# Mutating a minibinder against an Acidobacteriota glycerol dehydrogenase

This site asked a binder to cover hydrophobic side chains while accommodating the charges beside them. On the target, glycerol dehydrogenase from Acidobacteriota (possibly a single domain of it), leucines, methionines and tyrosines shared a largely helical surface with arginines and acidic residues. All structures and binding outcomes described here were computed, not measured.

Target sequence: MKENPHLEHYPLAEKQRERLKTPSGLPFQEITLEAALQGKIKMSDLRVTAEALEIQAQLAENAGRPQLAANLRRAAELAGIPEDRIMAIYNALRPGRASQVELLELAHSLENEYQAPRCAMLLREAAKAYFEP

Starting binder: SPYEKMADVLGRKFFEEDDYEEFIEMLEEDEDLAELLEEIDEAIVSGDEEELVELIVKAMENYPKLGKIPGYPGDPFVILLMVALLVKTLKNS

Predicted complex (target, then binder):
């Protein structure tokens, strides 16, 4: 009896995500809009672990989705970055906010301080897109 | 525009062909999603973490297809991509 292992892992991966707890220990199904409005959800409760994202990336590679796998591995790097740094990355990427030099310095920091080389590479590409013909 | 250049760069990196067209149609047809993305952008710019948490949870509940773009919520490159796509679609309408 040979089942399609990708289909079995695929539905299980989604259900495993629903059963997972956040790093704060909050069950994932308790992350609801009602709880957020009551102030019970913190930003750290919305983070997915790097391990969960790597598992999803392997499933994506096995399904022939290399761009999705690459996106998941880049997201795994973000799991270790503090929320205020994530917001700072977003703000720097908005048009007209940072010089090319400032974006490249941020990319260097992502690679060397935060062990986020995939994020750094993408930030360098963004800087190139904004400032080079 | 700078947003259009970024949408083109990130779109090629993040989307497989059919997914890109699906997201463009979603942004063009769903005014609530467009409003939600604008609110997320504003909450990040203002540093309003409580508002951002509420908006991200709302997005998770109402738009599970966004899970196909990994790193949502909280991924600054995905959020930038979505805002850039919104700006691109509004200019083309």
């Amino acid at each position: 009896m040979k089942e399609n292992p990708h289909l079995e892992h695929y539905p299980l991966a989604e259900k495993q995500r629903e059963r997972l707890k956040t790093p704060s220990g909050l069950p994932f199904q308790e992350i609801t809009l009602e709880a957020a409005l009551q102030g019970k959800i913190k930003m750290s409760d919305l983070r997915v672990t790097a391990e969960a994202l790597e598992i999803q990336a392997q499933l994506a590679e096995n399904a022939g989705r290399p761009q999705l796998a690459a996106n998941l591995r880049r997201a795994a790097e973000l799991a270790g970055i503090p929320e205020d740094r994530i917001m700072a990355i977003y703000n720097a990427l908005r048009p007209g906010r940072a010089s090319q030099v400032e974006l490249l310095e941020l990319a260097h920091s992502l690679e060397n301080e935060y062990q986020a080389p995939r994020c750094a590479m993408l930030l360098r590409e963004a800087a190139k897109a904004y400032f080079e013909p | 525009s700078p947003y259009e250049k970024m949408a083109d760069v990130l779109g090629r990196k993040f989307f497989e062909e059919d997914d890109y067209e699906e997201f463009i149609e979603m942004l063009e047809e769903d005014e609530d999603l467009a409003e939600l993305l604008e609110e997320i952008d504003e909450a990040i710019v203002s540093g309003d973490e409580e508002e951002l948490v509420e908006l991200i949870v709302k997005a998770m509940e109402n738009y599970p297809k966004l899970g196909k773009i990994p790193g949502y919520p909280g991924d600054p490159f995905v959020i930038l991509l979505m805002v850039a796509l919104l700006v691109k679609t509004l200019k083309n309408s």

Each step mutated the parent, the best design up to that point, and was compared with it. Residues belong to the binder unless identified as the target's.

## Ile44Leu, Val53Met, Asp75Trp

Leucine in place of Ile44, methionine in place of Val53 and tryptophan in place of Asp75 ranked worse. Leu44 and Met53 kept their hydrophobic partners, but Trp75 gave up a salt bridge to target Arg74 and contact with target Leu78, and the binder shifted. Those losses may have contributed.

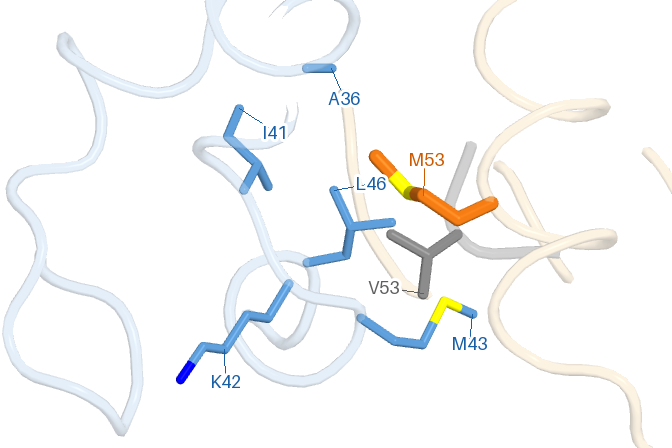
Methionine (orange) in place of Val53 (gray), with target Ile41, Met43 and Leu46 (blue). Only one of the repeated predictions is pictured each time, with dashes for its possible hydrogen bonds; only those that persist from model to model count as bonds in the text.

## Val57Thr, Asp75Tyr, Leu80Ser

With threonine in place of Val57, tyrosine in place of Asp75 and serine in place of Leu80, the design ranked worse. Val57 had rested against target Ile31, Thr32, Leu33, Ala36 and Leu46; in the shifted complex, the more polar threonine kept only target Leu33. Ser80 left target Tyr90 and Leu93, and Tyr75 lost the salt bridge.

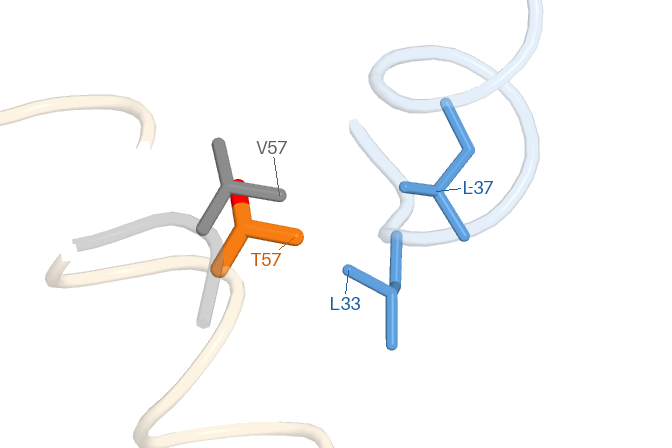
Threonine in place of Val57 near target Leu33 and Leu37, with the parent overlaid on the new pose.

## Lys5Leu, Val57Trp, Val78Glu

Leucine in place of Lys5, tryptophan in place of Val57 and glutamate in place of Val78 ranked worse. The binder could not be placed reliably, so its new contacts were unknown. Tryptophan may have been too large for valine's hydrophobic niche.

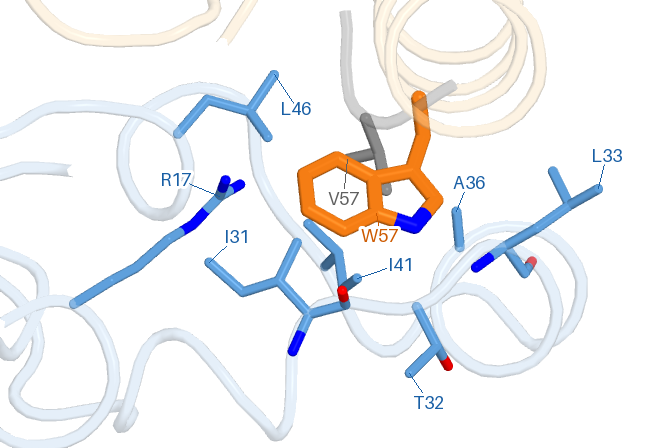
Tryptophan in place of Val57, with target Ile31, Leu33, Ala36 and Leu46.

## Lys5Arg, Val53Ile, Gly67Asp, Pro73Arg

Arginine in place of Lys5, isoleucine in place of Val53, aspartate in place of Gly67 and arginine in place of Pro73 ranked far better, giving a new parent. Arg5 hydrogen-bonded to the target backbone at Tyr130 as well as Ala129. The slightly larger Ile53 added target Lys42 while keeping target Ile41, Met43 and Leu46. Asp67 and Arg73 made no lasting contacts, so the other mutations offered the likelier explanation, though none was tested alone.

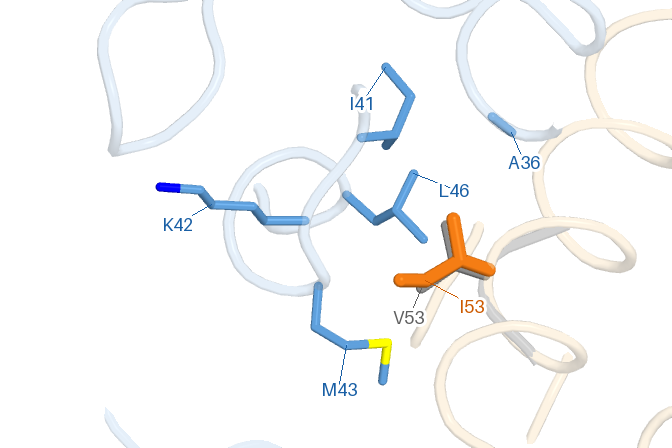
Isoleucine in place of Val53, with target Ile41, Lys42, Met43 and Leu46.

## Glu16Ser, Gly74Phe, Ala84Tyr

This step put serine in place of Glu16, phenylalanine in place of Gly74 and tyrosine in place of Ala84, and ranked far worse. Ser16 only grazed target Gln67, glutamate's packing partner, and Tyr84 lost alanine's contact with target Tyr90. The binder moved, perhaps to accommodate rings where tiny residues had been.

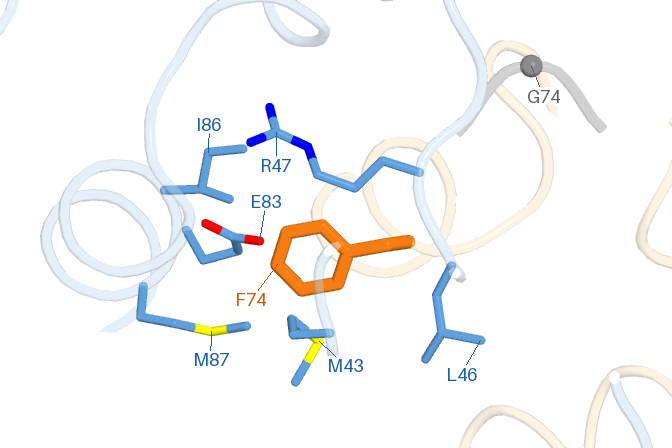
Phenylalanine in place of Gly74 near target Leu46 and Arg47, with the parent overlaid on the new pose.

## Glu16Asn, Glu61Met, Gly71Leu

Asparagine in place of Glu16, methionine in place of Glu61 and leucine in place of Gly71 ranked worse. Glu61 had hydrogen-bonded to the backbone of target Leu33, a bond the nonpolar methionine did not retain. Asn16 loosened the contact with target Gln67, and the pose changed.

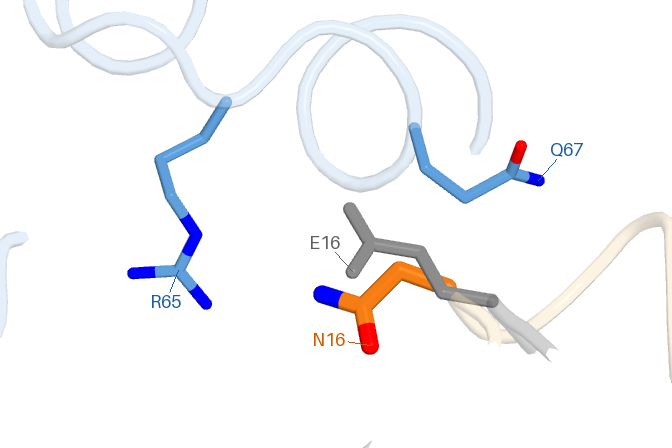
Asparagine in place of Glu16, with target Arg65 and Gln67.

## Phe14Tyr, Phe15Leu, Ile44Glu, Pro70Phe

A variant with tyrosine in place of Phe14, leucine in place of Phe15, glutamate in place of Ile44 and phenylalanine in place of Pro70 ranked worse. The binder shifted, and Tyr14 and Leu15 gained hydrogen bonds to target Glu125 and Gln67, respectively. Glu44, however, lost target Met87; placing a charge on that hydrophobic patch may have outweighed the gains.

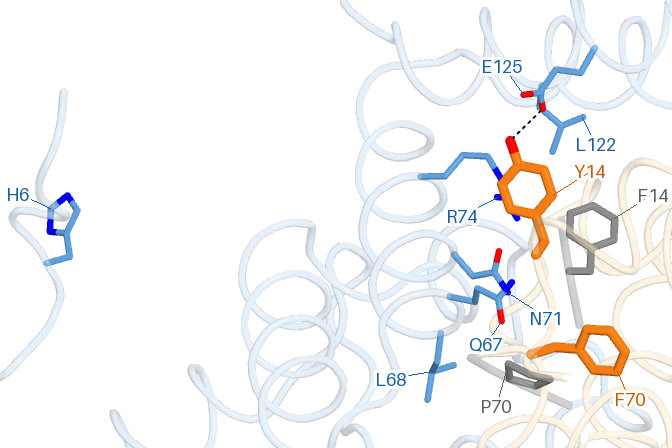
Tyrosine in place of Phe14 and phenylalanine in place of Pro70, with target Asn71, Leu122 and Glu125.

## Val45Thr, Pro70Thr, Asn92Trp

Threonine in place of both Val45 and Pro70, with tryptophan in place of Asn92, ranked better and was carried forward. Local contacts did not explain this, since those with target Arg94, Asn71 and Pro95, respectively, weakened or vanished. Gains elsewhere may have compensated: Lys68 hydrogen-bonded to target Arg65, Asp75 paired with target Arg47, and Pro76 met target Leu46.

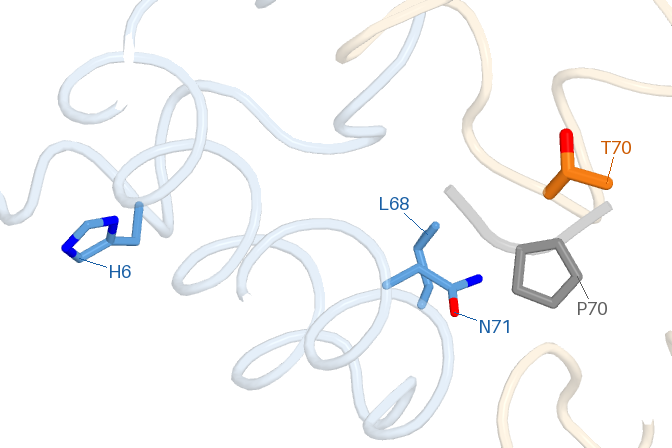
Threonine in place of Pro70, with target His6, Leu68 and Asn71.

## Arg5Glu, Asp19Ile, Asp41Glu, Phe77Asn

Glutamate in place of both Arg5 and Asp41, isoleucine in place of Asp19 and asparagine in place of Phe77 ranked far worse. No dependable pose emerged. In the parent, Phe77 had lain among target Met43, Leu46, Ile86 and Met87, a surface probably ill suited to a small amide. Arg5's backbone bonds and the salt bridges from Asp19 and Asp41 to target Arg65 and Arg94 were also at stake.

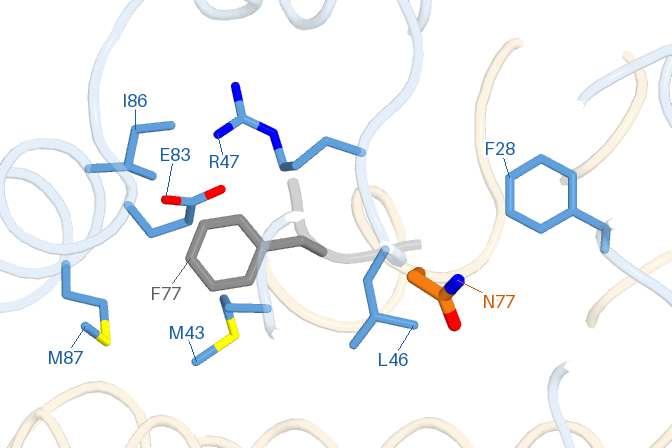
Asparagine in place of Phe77, overlaid on the parent's pose, with target Met43, Leu46, Ile86 and Met87.

## Lys13Met, Thr45Val, Glu61Lys, Arg73Pro

With methionine in place of Lys13, valine in place of Thr45, lysine in place of Glu61 and proline in place of Arg73, the design ranked worse. Val45 regained target Arg94, but neutral Met13 could not keep the salt bridge to target Glu125. Lys61 traded contacts with target Thr32 and Leu33 for a bond to the backbone of target Ile31, and Pro73 scarcely reached target Arg17, which arginine had contacted.

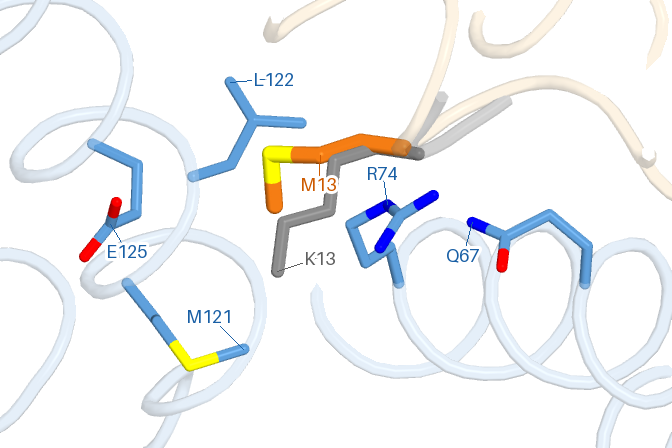
Methionine in place of Lys13, with target Arg74, Leu122 and Glu125.

## Glu49Lys, Gly74Ala, Trp92Glu

Lysine in place of Glu49, alanine in place of Gly74 and glutamate in place of Trp92 ranked better, and this design became the parent. Lys49 stayed against target Met43 and added a salt bridge to target Asp84, a plausible benefit of reversing the charge. Glu92 reached target Pro95, which tryptophan had not, while Ala74 kept glycine's glancing contacts. Their contributions could not be separated.

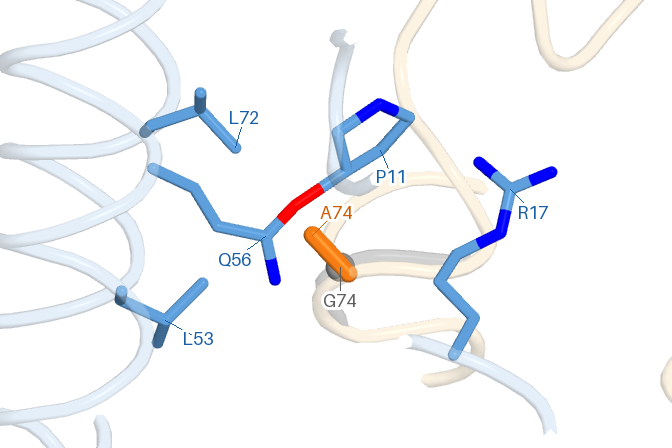
Alanine in place of Gly74, with target Leu53, Gln56 and Leu72.

## Phe14Ile, Asp41Arg, Lys58Arg, Lys88Ser

Isoleucine in place of Phe14, arginine in place of both Asp41 and Lys58, and serine in place of Lys88 ranked far worse. Asp41 had hydrogen-bonded to target Tyr90 and paired with target Arg94; Arg41 instead set a presumably repulsive positive charge beside the latter. Ile14 lost target Leu122, Ser88 lost target Pro95, and Arg58 only skimmed target Leu33.

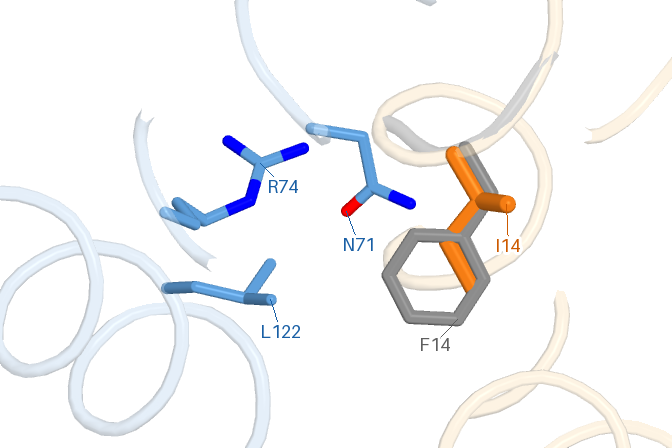
Isoleucine in place of Phe14, with target Asn71, Arg74 and Leu122.

## Glu54Arg, Ala74Gln, Val78Met

This step put arginine in place of Glu54, glutamine in place of Ala74 and methionine in place of Val78, and ranked far worse. Arg54 kept its partners, and Gln74 gained hydrogen bonds to the target backbone at Leu46 and Val48. Yet Met78 lost target Ala75 and the binder moved, suggesting that the longer side chains at 74 and 78 disturbed the wider fit.

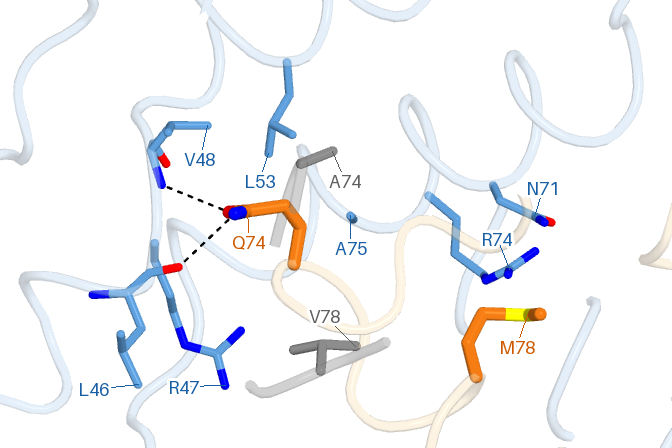
Glutamine in place of Ala74 and methionine in place of Val78 near target Leu46, Val48 and Ala75, with the parent overlaid on the new pose.

## Glu16Gln, Leu52Phe, Met60Glu

Glutamine in place of Glu16, phenylalanine in place of Leu52 and glutamate in place of Met60 ranked far worse. In an altered pose, Phe52 still met target Met43 and Met87, but charged Glu60 lost methionine's hydrophobic contact with target Ile31. Gln16 removed a negative charge beside target Arg65 and a bond to the backbone of target Leu68. Either loss could have mattered.

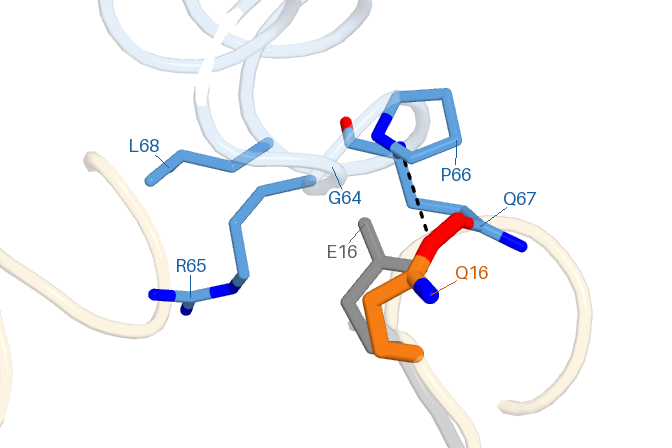
Glutamine in place of Glu16, with target Arg65, Pro66, Gln67 and Leu68.

## Lys13Trp, Phe14Gln, Lys49Arg, Val57Met

A variant with tryptophan in place of Lys13, glutamine in place of Phe14, arginine in place of Lys49 and methionine in place of Val57 ranked worse. Arg49 added a salt bridge to target Glu83, and Met57 reached target Leu46. These gains apparently did not offset losses that included Lys13's salt bridge to target Glu125 and Phe14's packing against target Leu122.

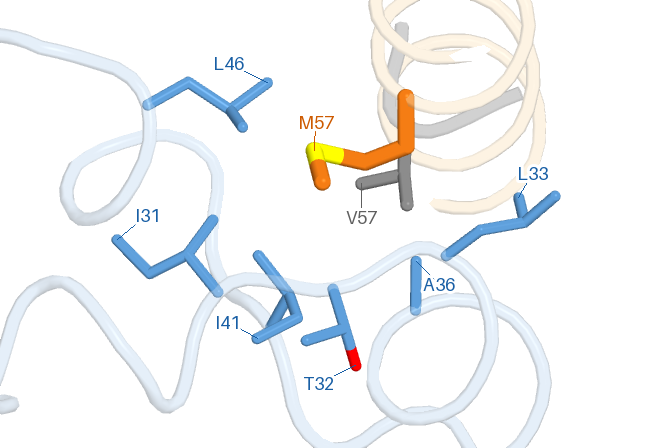
Methionine in place of Val57, with target Ile31, Leu33, Ala36 and Leu46.

## Tyr3Trp, Glu61Phe, Phe77Trp

Tryptophan in place of both Tyr3 and Phe77, with phenylalanine in place of Glu61, ranked worse. Trp3 added target Gly96, but Phe61 lost the bond to the backbone of target Leu33. Trp77 gained target Met87 while surrendering both packing and a backbone hydrogen bond with target Leu46, perhaps because its larger ring sat differently.

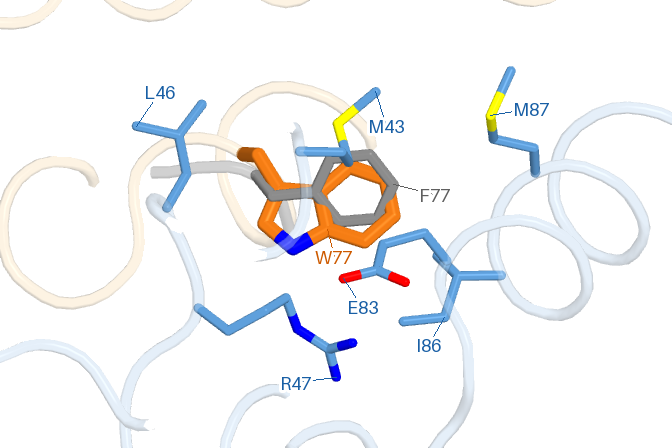
Tryptophan in place of Phe77, with target Met43, Leu46, Ile86 and Met87.

## Lys68Trp, Asp75Ile, Thr89Phe

With tryptophan in place of Lys68, isoleucine in place of Asp75 and phenylalanine in place of Thr89, the design ranked far worse. Trp68 exchanged a backbone bond to target Arg65 for packing against target Asn4, Leu7 and Tyr10. Position 75 moved from target Leu53 to target Val48, and Phe89 settled against target Leu93, Pro95 and Tyr130. These contacts did not explain so large a decline.

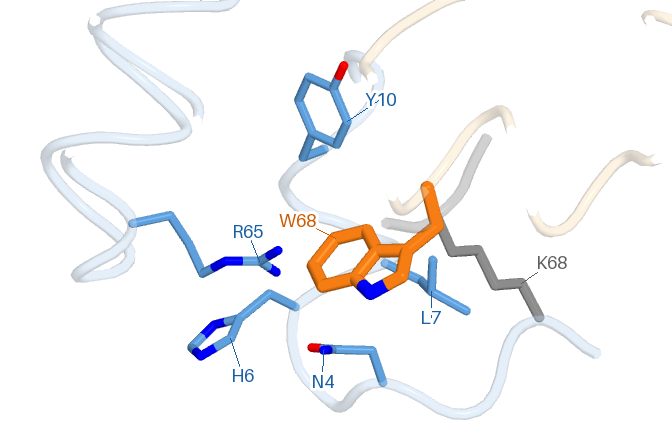
Tryptophan in place of Lys68, with target Asn4, Leu7, Tyr10 and Arg65.

## The resulting design

The best design came from the eleventh step and ranked far better than the start. It carried the substituted residues Arg5, Thr45, Lys49, Ile53, Asp67, Thr70, Arg73, Ala74 and Glu92.

Final binder: SPYERMADVLGRKFFEEDDYEEFIEMLEEDEDLAELLEEIDEAITSGDKEELIELIVKAMENYPKLDKITGYRADPFVILLMVALLVKTLKES

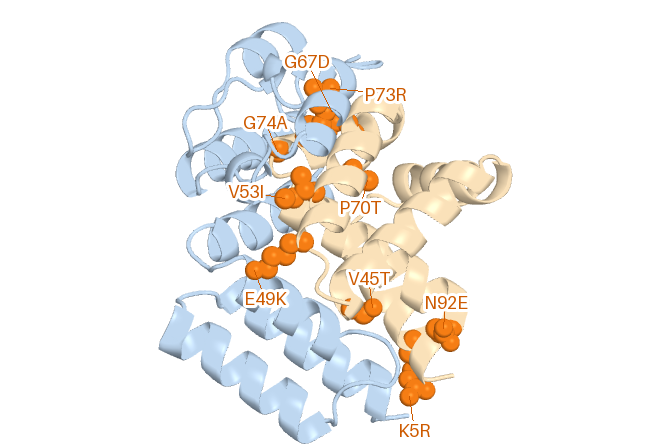
The final complex, with the target pale blue, the binder pale orange and side chains changed from the start as orange spheres.

## What the predictions favored

The predictions favored closely fitted hydrophobic side chains: Ile53, Val57 and Met60 along the target stretch from Ile31 to Leu46, Phe77 among target Met43, Leu46 and Ile86, Ile44 against target Met87 and Tyr90, and Phe14 against target Leu122.

Around these, they favored complementary charges, with Lys13 and Lys49 facing target Glu125 and Asp84, and Asp19 and Asp41 facing target Arg65 and Arg94. The long polar side chains of Arg5, Glu16 and Glu61 supplied hydrogen bonds to the target backbone.

Because mutations came in groups, each positional preference remained an inference. The pattern argued against large residues at 74, bulky replacements for Asp75, polar residues on the hydrophobic patches and a positive charge at 41. Extra contacts alone did not ensure better predicted binding, particularly when existing salt bridges or backbone bonds were lost.